Reading an antibody interface on an SbtR-like domain, swap by swap

One aspartate, set in a helix of the target, has the backbone and side chains of an antibody's heavy chain gathered around it. Our target is an SbtR-like C-terminal domain-containing transcriptional regulator from Actinomycetes, and our binder is an antibody Fv. Every structure and binding outcome here is computed, with no measurement behind it.

The target: MAQDTPRQRLEAFVHGMIALQRDDPALNDAILRRYPDAAALVGVCDHSTKLGQTLVRDAHADGSLSPDFTADDLFSLLWLAGIASRDPHAPTGWQRVIERALEAGWTPPK

The starting Fv: VH: QVQLQQPGAELVQPGTSVRLSCKASGYNFNGYSVHWVKQRPGQGLEWIGEIDPLYGEINYNEKFKTKATLTVDKSSSTAYMQLSSLTSEDSAVYYCTRKRGFILGFHYWGQGTLVTVSA VL: DIQMTQSPASLSASVGETVTITCRASGNIYGELAWYQQKQGKSPQLLVYNARRLADGVPSRFSGSESGTQYSLKINSLQPEDFGSYYCQHFDVDYITFGSGTKLELK

The two are predicted to dock like this:
Amino acid sequence: MAQDTPRQRLEAFVHGMIALQRDDPALNDAILRRYPDAAALVGVCDHSTKLGQTLVRDAHADGSLSPDFTADDLFSLLWLAGIASRDPHAPTGWQRVIERALEAGWTPPK
Amino acid sequence: QVQLQQPGAELVQPGTSVRLSCKASGYNFNGYSVHWVKQRPGQGLEWIGEIDPLYGEINYNEKFKTKATLTVDKSSSTAYMQLSSLTSEDSAVYYCTRKRGFILGFHYWGQGTLVTVSA
Amino acid sequence: DIQMTQSPASLSASVGETVTITCRASGNIYGELAWYQQKQGKSPQLLVYNARRLADGVPSRFSGSESGTQYSLKINSLQPEDFGSYYCQHFDVDYITFGSGTKLELK
């Protein structure tokens, strides 16, 4: 954690949140029945939201993330992943699309 | 259905303290910070601070660091704010509020408690 | 230490008019801004979050926009229920800043 770059920490957060959404759909469904306002964001709470905001801020501050890629973009990707992970008929490439969208957010090397 | 319930009014004497309550229901209380907002009559909104019920972490607006003390009781899903050394400047409506999901906006609000500090 | 400068402080308009309220941030806030409506004697209600997204149940005559550090709330074709106070608000991770507010009054 202290040795990881802002980019590496943000990548780990995205992959971890996607894995969480994919690996326990039954728990996610139970949570949604009790807390419908968390529908697309199952497994997410203010702590995770603040962590995501901090990771985007840190990546902006060290210049690795484009200013055009915002915390709203990050949460949009995670929301879409939540929807796709719960649909057994979702096309198999959705995770790659999410990952490519994040990759496009990085500032090109100089 | 998410609800944040606050008492309607508190009449208090100068120099004393008051503890305001915000009882939450309809959601996982530990998952969301409770924020507190002050509004004097005819004036705008001021953020006082927030408390994370799960970890107990608190962030205060510097202006309110010595005036307000935020706590939670997880077993009753209730957030509290104690206001100390009350003066007429503390007469205001105090709201508790909470974000919804990933959105960056306070979607859920209590009805507010009107605190009147009588002379 | 982001400050929000909201204008105008008050605005008079007639039903059917279109109005715009603005907030300027003192630095880049990356769209981390909300707009609220508050009617007399009521709690604030979220209108717009993340700068541009309408909250559930908010009529489409409301819209949020951003240009650089300037954020705008536009209300097309004002209705009688739209008169009241409006606040912008920035969400930082560890602190919250409200704009000073705009009172929208019937002309």

We call the heavy chain HC and the light chain LC, and number each sequentially. That aspartate is target D46, which meets HC G31, Y32, S33 and K99. Nearby, HC F102 lies against a hydrophobic patch, while the LC reaches target R57, H60 and D72. We compare each variant with the incumbent, the best design so far.

We begin in CDR-H1 with HC G31D, and predicted binding strength is higher than for the incumbent. Glycine offers only a backbone hydrogen bond to target D46. Aspartate keeps that bond and also rests against target C45, and the added contact may explain the gain. We carry D31 forward.

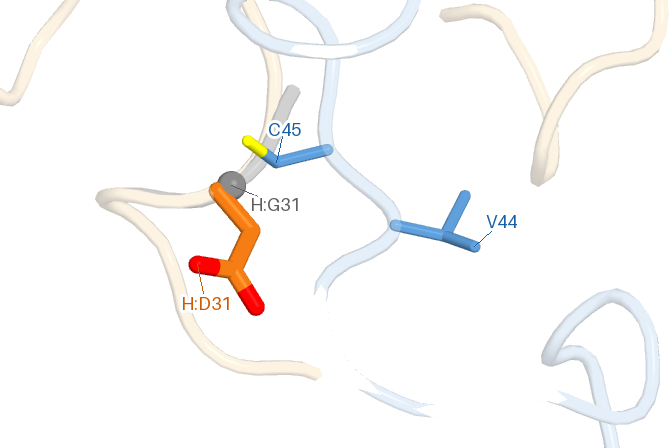
HC G31D beside target V44 and C45, with the old side chain gray, the new one orange and the target blue. Throughout, dashed lines are the polar contacts of just the one model drawn; a bond that most other predictions lack is treated as absent in the text.

With HC G101P, in CDR-H3, predicted affinity stays about level. Glycine only grazes the target, whereas proline sits against target A39 and V44, and HC S33 and D52 gain hydrogen bonds to target K50 and H47. Those contacts bring no evident benefit, so glycine stays.

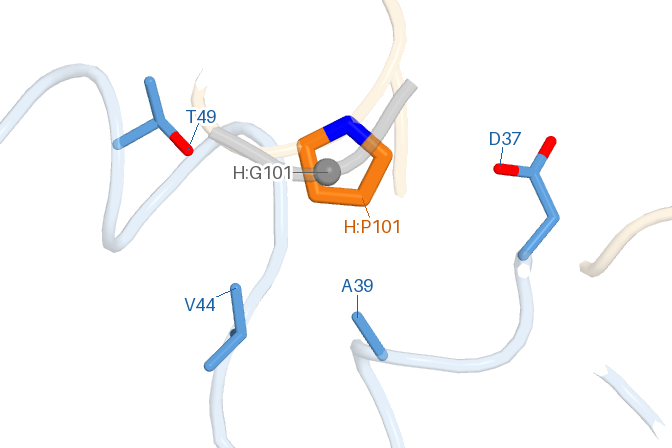
HC G101P with target D37, A39, V44 and T49.

Swapping in HC D31S/R100E is expected to leave a far weaker binder. No reliable pose emerges, so we have only the old contacts to reason from. Serine may give up the packing on target C45, and glutamate brings negative charge where arginine brushes target D37. Either could hurt.

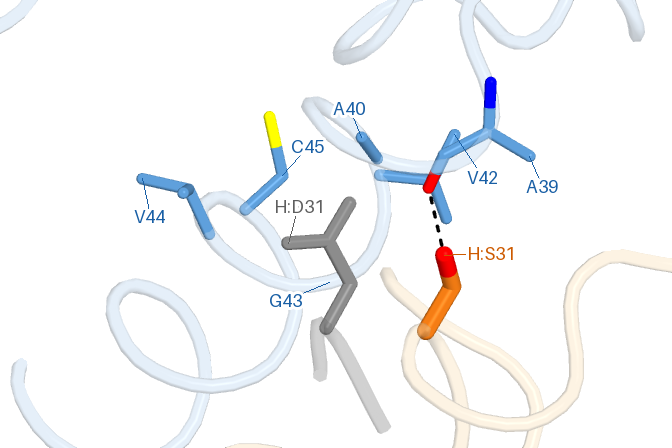
HC D31S near target V42, G43, V44 and C45.

For HC S33D/Y55H/G101E, computed binding strength is lower. D33 gains a salt bridge to target K50 but also sits close to the like charge of D46. In CDR-H2, histidine gives up most of tyrosine's packing on target H47. E101 presses against target V44 and C45, and HC R98 and Y108 lose their bonds to target D37. The new salt bridge apparently cannot cover these costs.

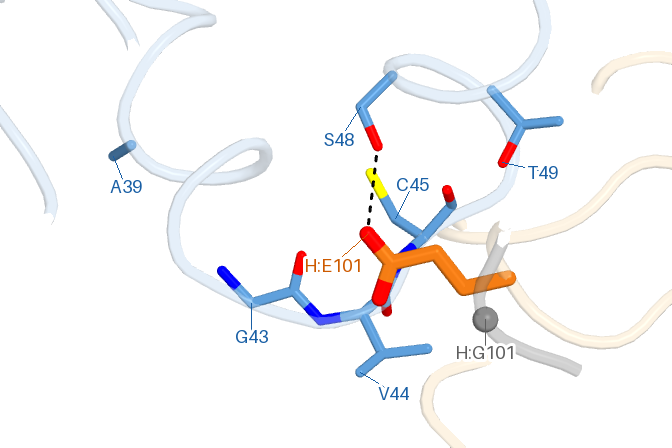
HC G101E among target A39, V44, C45 and T49.

The predicted affinity of HC F102L/Y108W with LC Y30W sinks far below the incumbent's, and the complex has no dependable placement. In the incumbent, F102 covers target L41, V44, T49, F75 and L78, Y108 hydrogen-bonds to target D37, and LC Y30 lies on target H60 and P67. With all three disturbed, we cannot single out a cause.

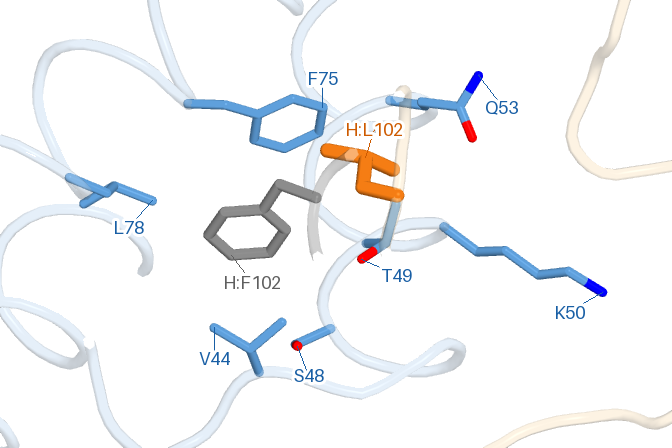
HC F102L, laid onto the earlier design's pose, near target V44, T49, F75 and L78.

Swapping in HC N30T/S33F/K99R gives a stronger binder, by prediction. F33 keeps serine's backbone bond to target D46 and lays its ring against D46 and K50. R99 preserves lysine's salt bridge to D46 and adds packing on target T49, while T30, replacing an asparagine with no steady contact, just brushes target H47. HC D52 and L54 also settle onto H47, although the HC R98 salt bridge and some F102 packing go. Closer coverage of this helix plausibly helps, and the trio goes forward together.

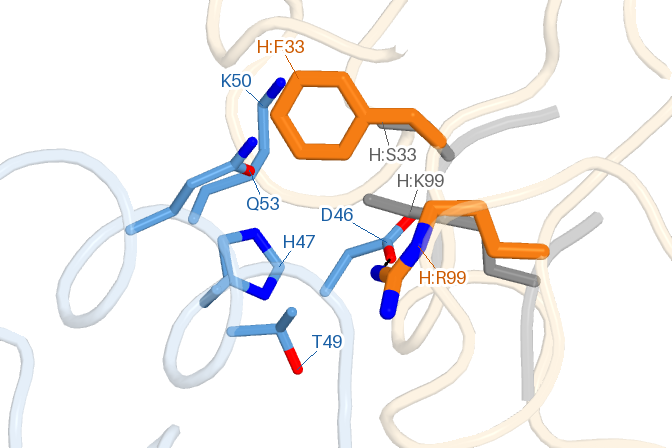
HC S33F and K99R along target D46, H47, T49, K50 and Q53.

Modelled binding strength for HC R100K is about level with the incumbent's. Neither side chain touches the target steadily in this pose, and both are positive, so little change makes sense. HC Y32 slips off target C45 at no evident cost. We keep arginine.

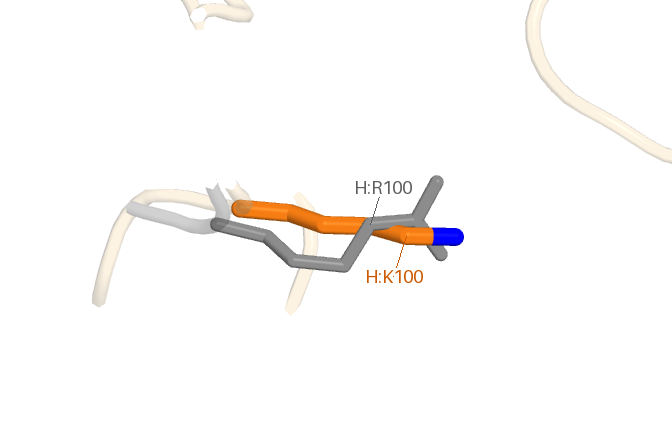
HC R100K, with no target residue close enough to draw.

With HC F102I and LC F91N, predicted affinity rises above the incumbent's. Phenylalanine touches target V44, F75 and W79 at this stage; the smaller, branched isoleucine keeps F75 and meets A39 and V42. In CDR-L3, N91 makes the same backbone bond to target Q53 as F91. Meanwhile HC R100 reaches target D37, and HC R99 trades its D46 salt bridge for a hydrogen bond to Q53, close to the like charge of K50. CDR-H3 may simply seat better, though neither swap can claim the credit alone. Both join the incumbent.

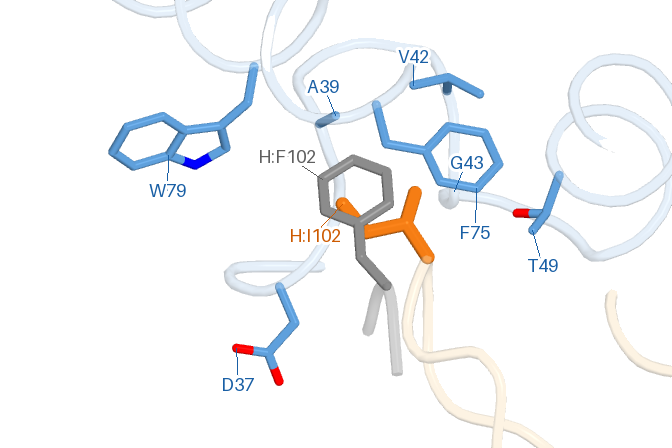
HC F102I among target A39, V42, F75 and W79.

Swapping in HC R99V/L104N should leave a much weaker binder, as modelled. Valine loses arginine's bond to target Q53 and scarcely reaches D46. Asparagine does bond to Q53, but abandons leucine's packing on Q53 and F75, and HC G101 loses its backbone bond to target T49. A polar group may be a poor substitute for hydrophobic cover here.

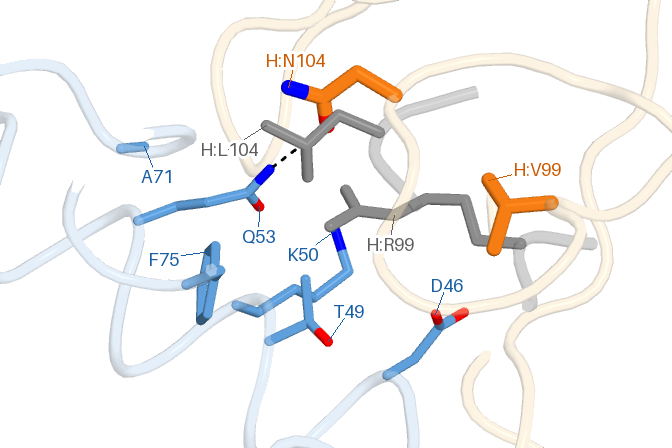
HC L104N and R99V near target D46, T49, Q53 and F75.

Now take LC Y30N, in CDR-L1: predicted binding strength is far lower, and the pose becomes uncertain. Tyrosine spreads its ring over target H60 and P67, a surface that a short amide probably cannot cover. This lone swap suggests that the contact matters a great deal.

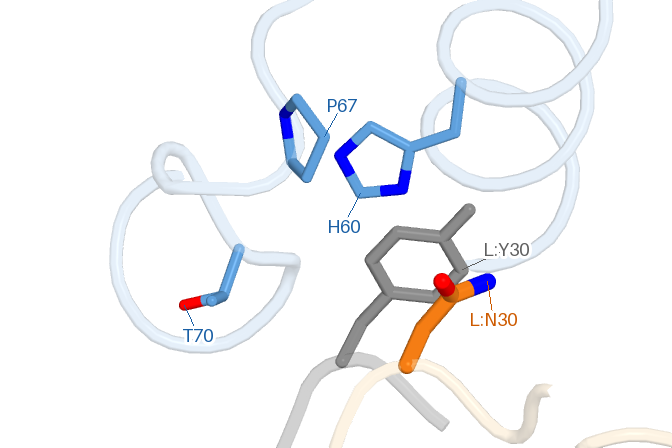
LC Y30N near target H60, P67 and T70.

The computed affinity of HC G101Q/I102Q/L104Y drops below the incumbent's. Q101 touches target V44 in place of glycine's bond to T49. Q102 exchanges isoleucine's hydrophobic contacts for a bond to the target V42 backbone and contact with G43, while Y104 keeps Q53 but leaves F75. HC D31 gains a salt bridge to target R34 as HC R100 loses its own to D37. Uncovering F75 is one plausible cost.

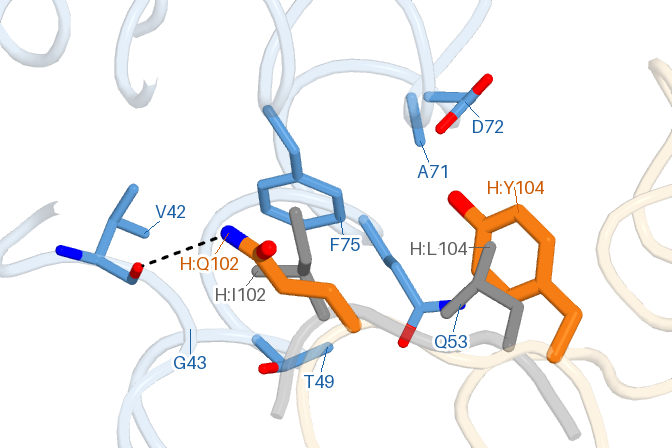
HC I102Q and L104Y with target V42, G43, Q53 and F75.

Swapping in HC N28L with LC R53H is predicted to weaken the binder. Position 28 only skims target R34 and Y35 either way. In CDR-L2, however, arginine forms a salt bridge with target D72, which the shorter, mostly neutral histidine hardly reaches. HC L104 also leaves target F75. The lost charge pair is the likelier cause.

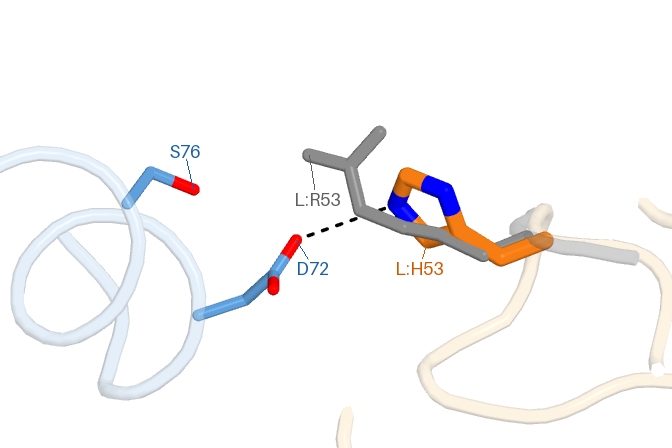
LC R53H beside target D72 and S76.

For HC Y32K/R99F, expected binding strength is about level. Lysine keeps tyrosine's bond to the target G43 backbone, drops its contacts with V44 and C45, and adds a salt bridge to D46. Phenylalanine loses arginine's bond to target Q53 but removes the positive charge beside K50. Gains and losses may cancel, and the incumbent stands.

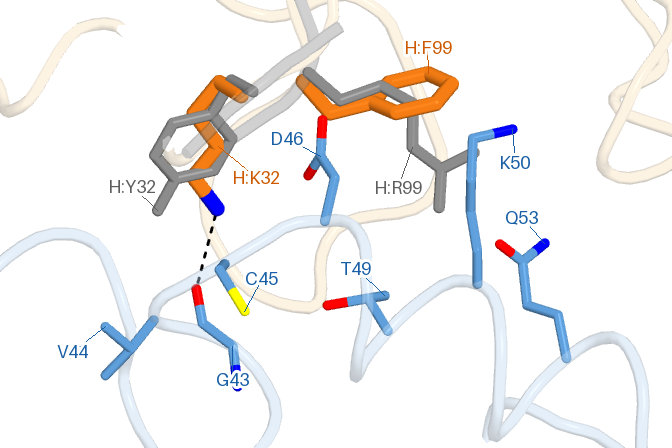
HC Y32K and R99F along target G43, D46, K50 and Q53.

With HC F33N, predicted affinity falls far below the incumbent's, and no trustworthy pose remains. In the incumbent, the ring lies across target D46, H47 and K50, and asparagine presumably cannot replace that broad surface. Serine does hold a pose in earlier designs, so the interface may have come to depend on the ring.

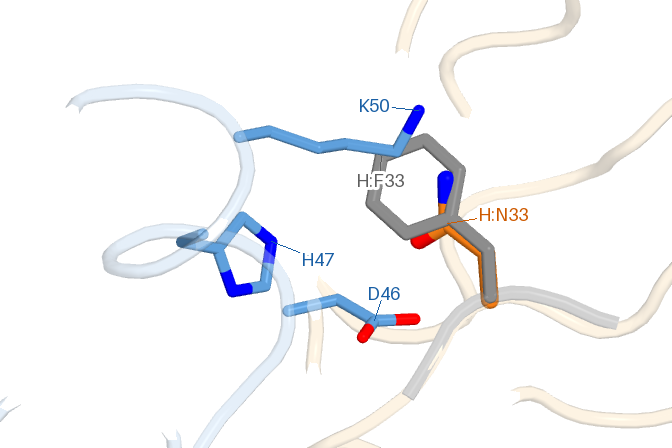
HC F33N, laid onto the earlier design's pose, near target D46, H47 and K50.

Swapping in HC D31N/G101T with LC V93Y leaves a far weaker predicted binder. N31 keeps the contacts with target C45 and D46 but loses aspartate's bond to Y35. T101 meets target A38 and V44 instead of bonding to T49, while HC R100 leaves target D37 and HC I102 leaves A39. LC Y93 retains valine's contacts and adds a bond to target R57. Disturbance of CDR-H3 may contribute, but the contacts do not fully explain so large a drop.

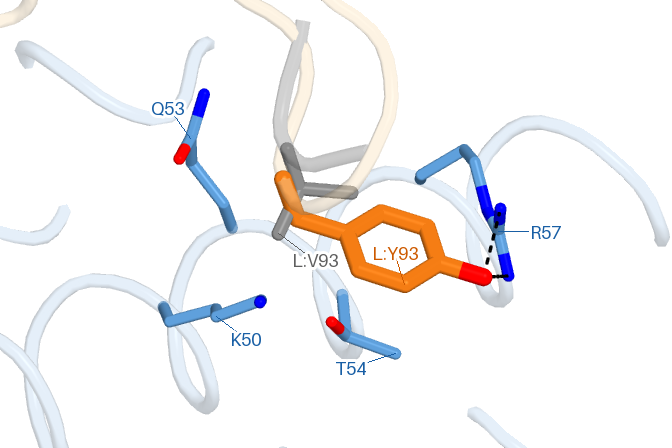
LC V93Y against target K50, Q53, T54 and R57.

For HC G101F alone, modelled binding strength is lower. The ring reaches target A38, L41, V44 and W79, yet glycine's backbone bond to T49 disappears, and again HC R100 and I102 lose their hold on target D37 and A39. Bulk here seems to displace its neighbors, whereas compact proline is tolerated in an earlier design.

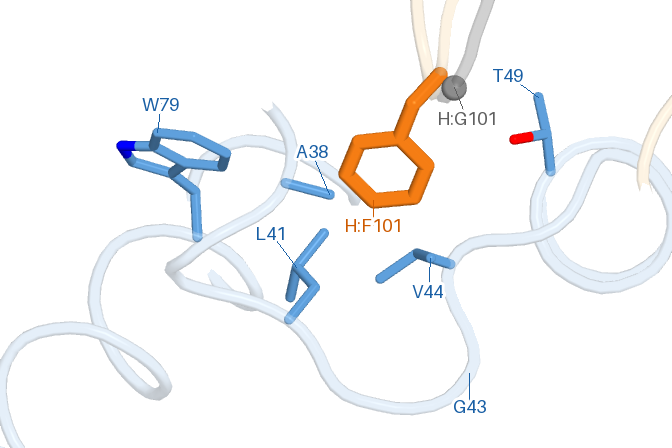
HC G101F among target A38, L41, V44 and W79.

The best design overall carries HC N30T/G31D/S33F/K99R/F102I and LC F91N. It is predicted to bind far better than the start, with a confidently modelled interface.

Its sequence: VH: QVQLQQPGAELVQPGTSVRLSCKASGYNFTDYFVHWVKQRPGQGLEWIGEIDPLYGEINYNEKFKTKATLTVDKSSSTAYMQLSSLTSEDSAVYYCTRRRGIILGFHYWGQGTLVTVSA VL: DIQMTQSPASLSASVGETVTITCRASGNIYGELAWYQQKQGKSPQLLVYNARRLADGVPSRFSGSESGTQYSLKINSLQPEDFGSYYCQHNDVDYITFGSGTKLELK

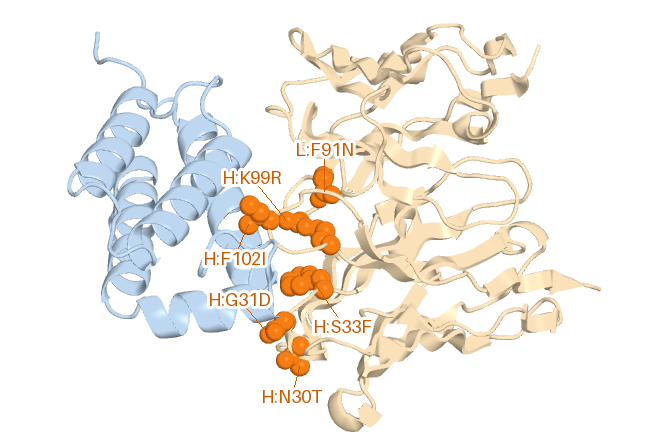
The final complex, with the target pale blue, the binder pale orange and the changed side chains as orange spheres.

So what does this target want? Around target D46, the predictions favor backbone hydrogen bonds from HC 31 and 33, with aspartate at 31 and a phenylalanine at 33 spanning D46, H47 and K50. Across the site, they favor tyrosine at LC 30 on target H60 and P67. Single swaps support those three choices. Evidence from combined swaps points to aliphatic side chains at HC 102 and 104 covering target F75, arginine at LC 53 facing target D72, and a positive residue at HC 100 near target D37. HC 32 and 99 appear more accommodating, at least when changed together.

The predictions argue against short amides in place of the rings at HC 33 and LC 30, and against bulk at HC 101, where glycine serves well. Less firmly, they discourage polar replacements over target F75. A new contact seems worth having only if the neighboring residues keep theirs.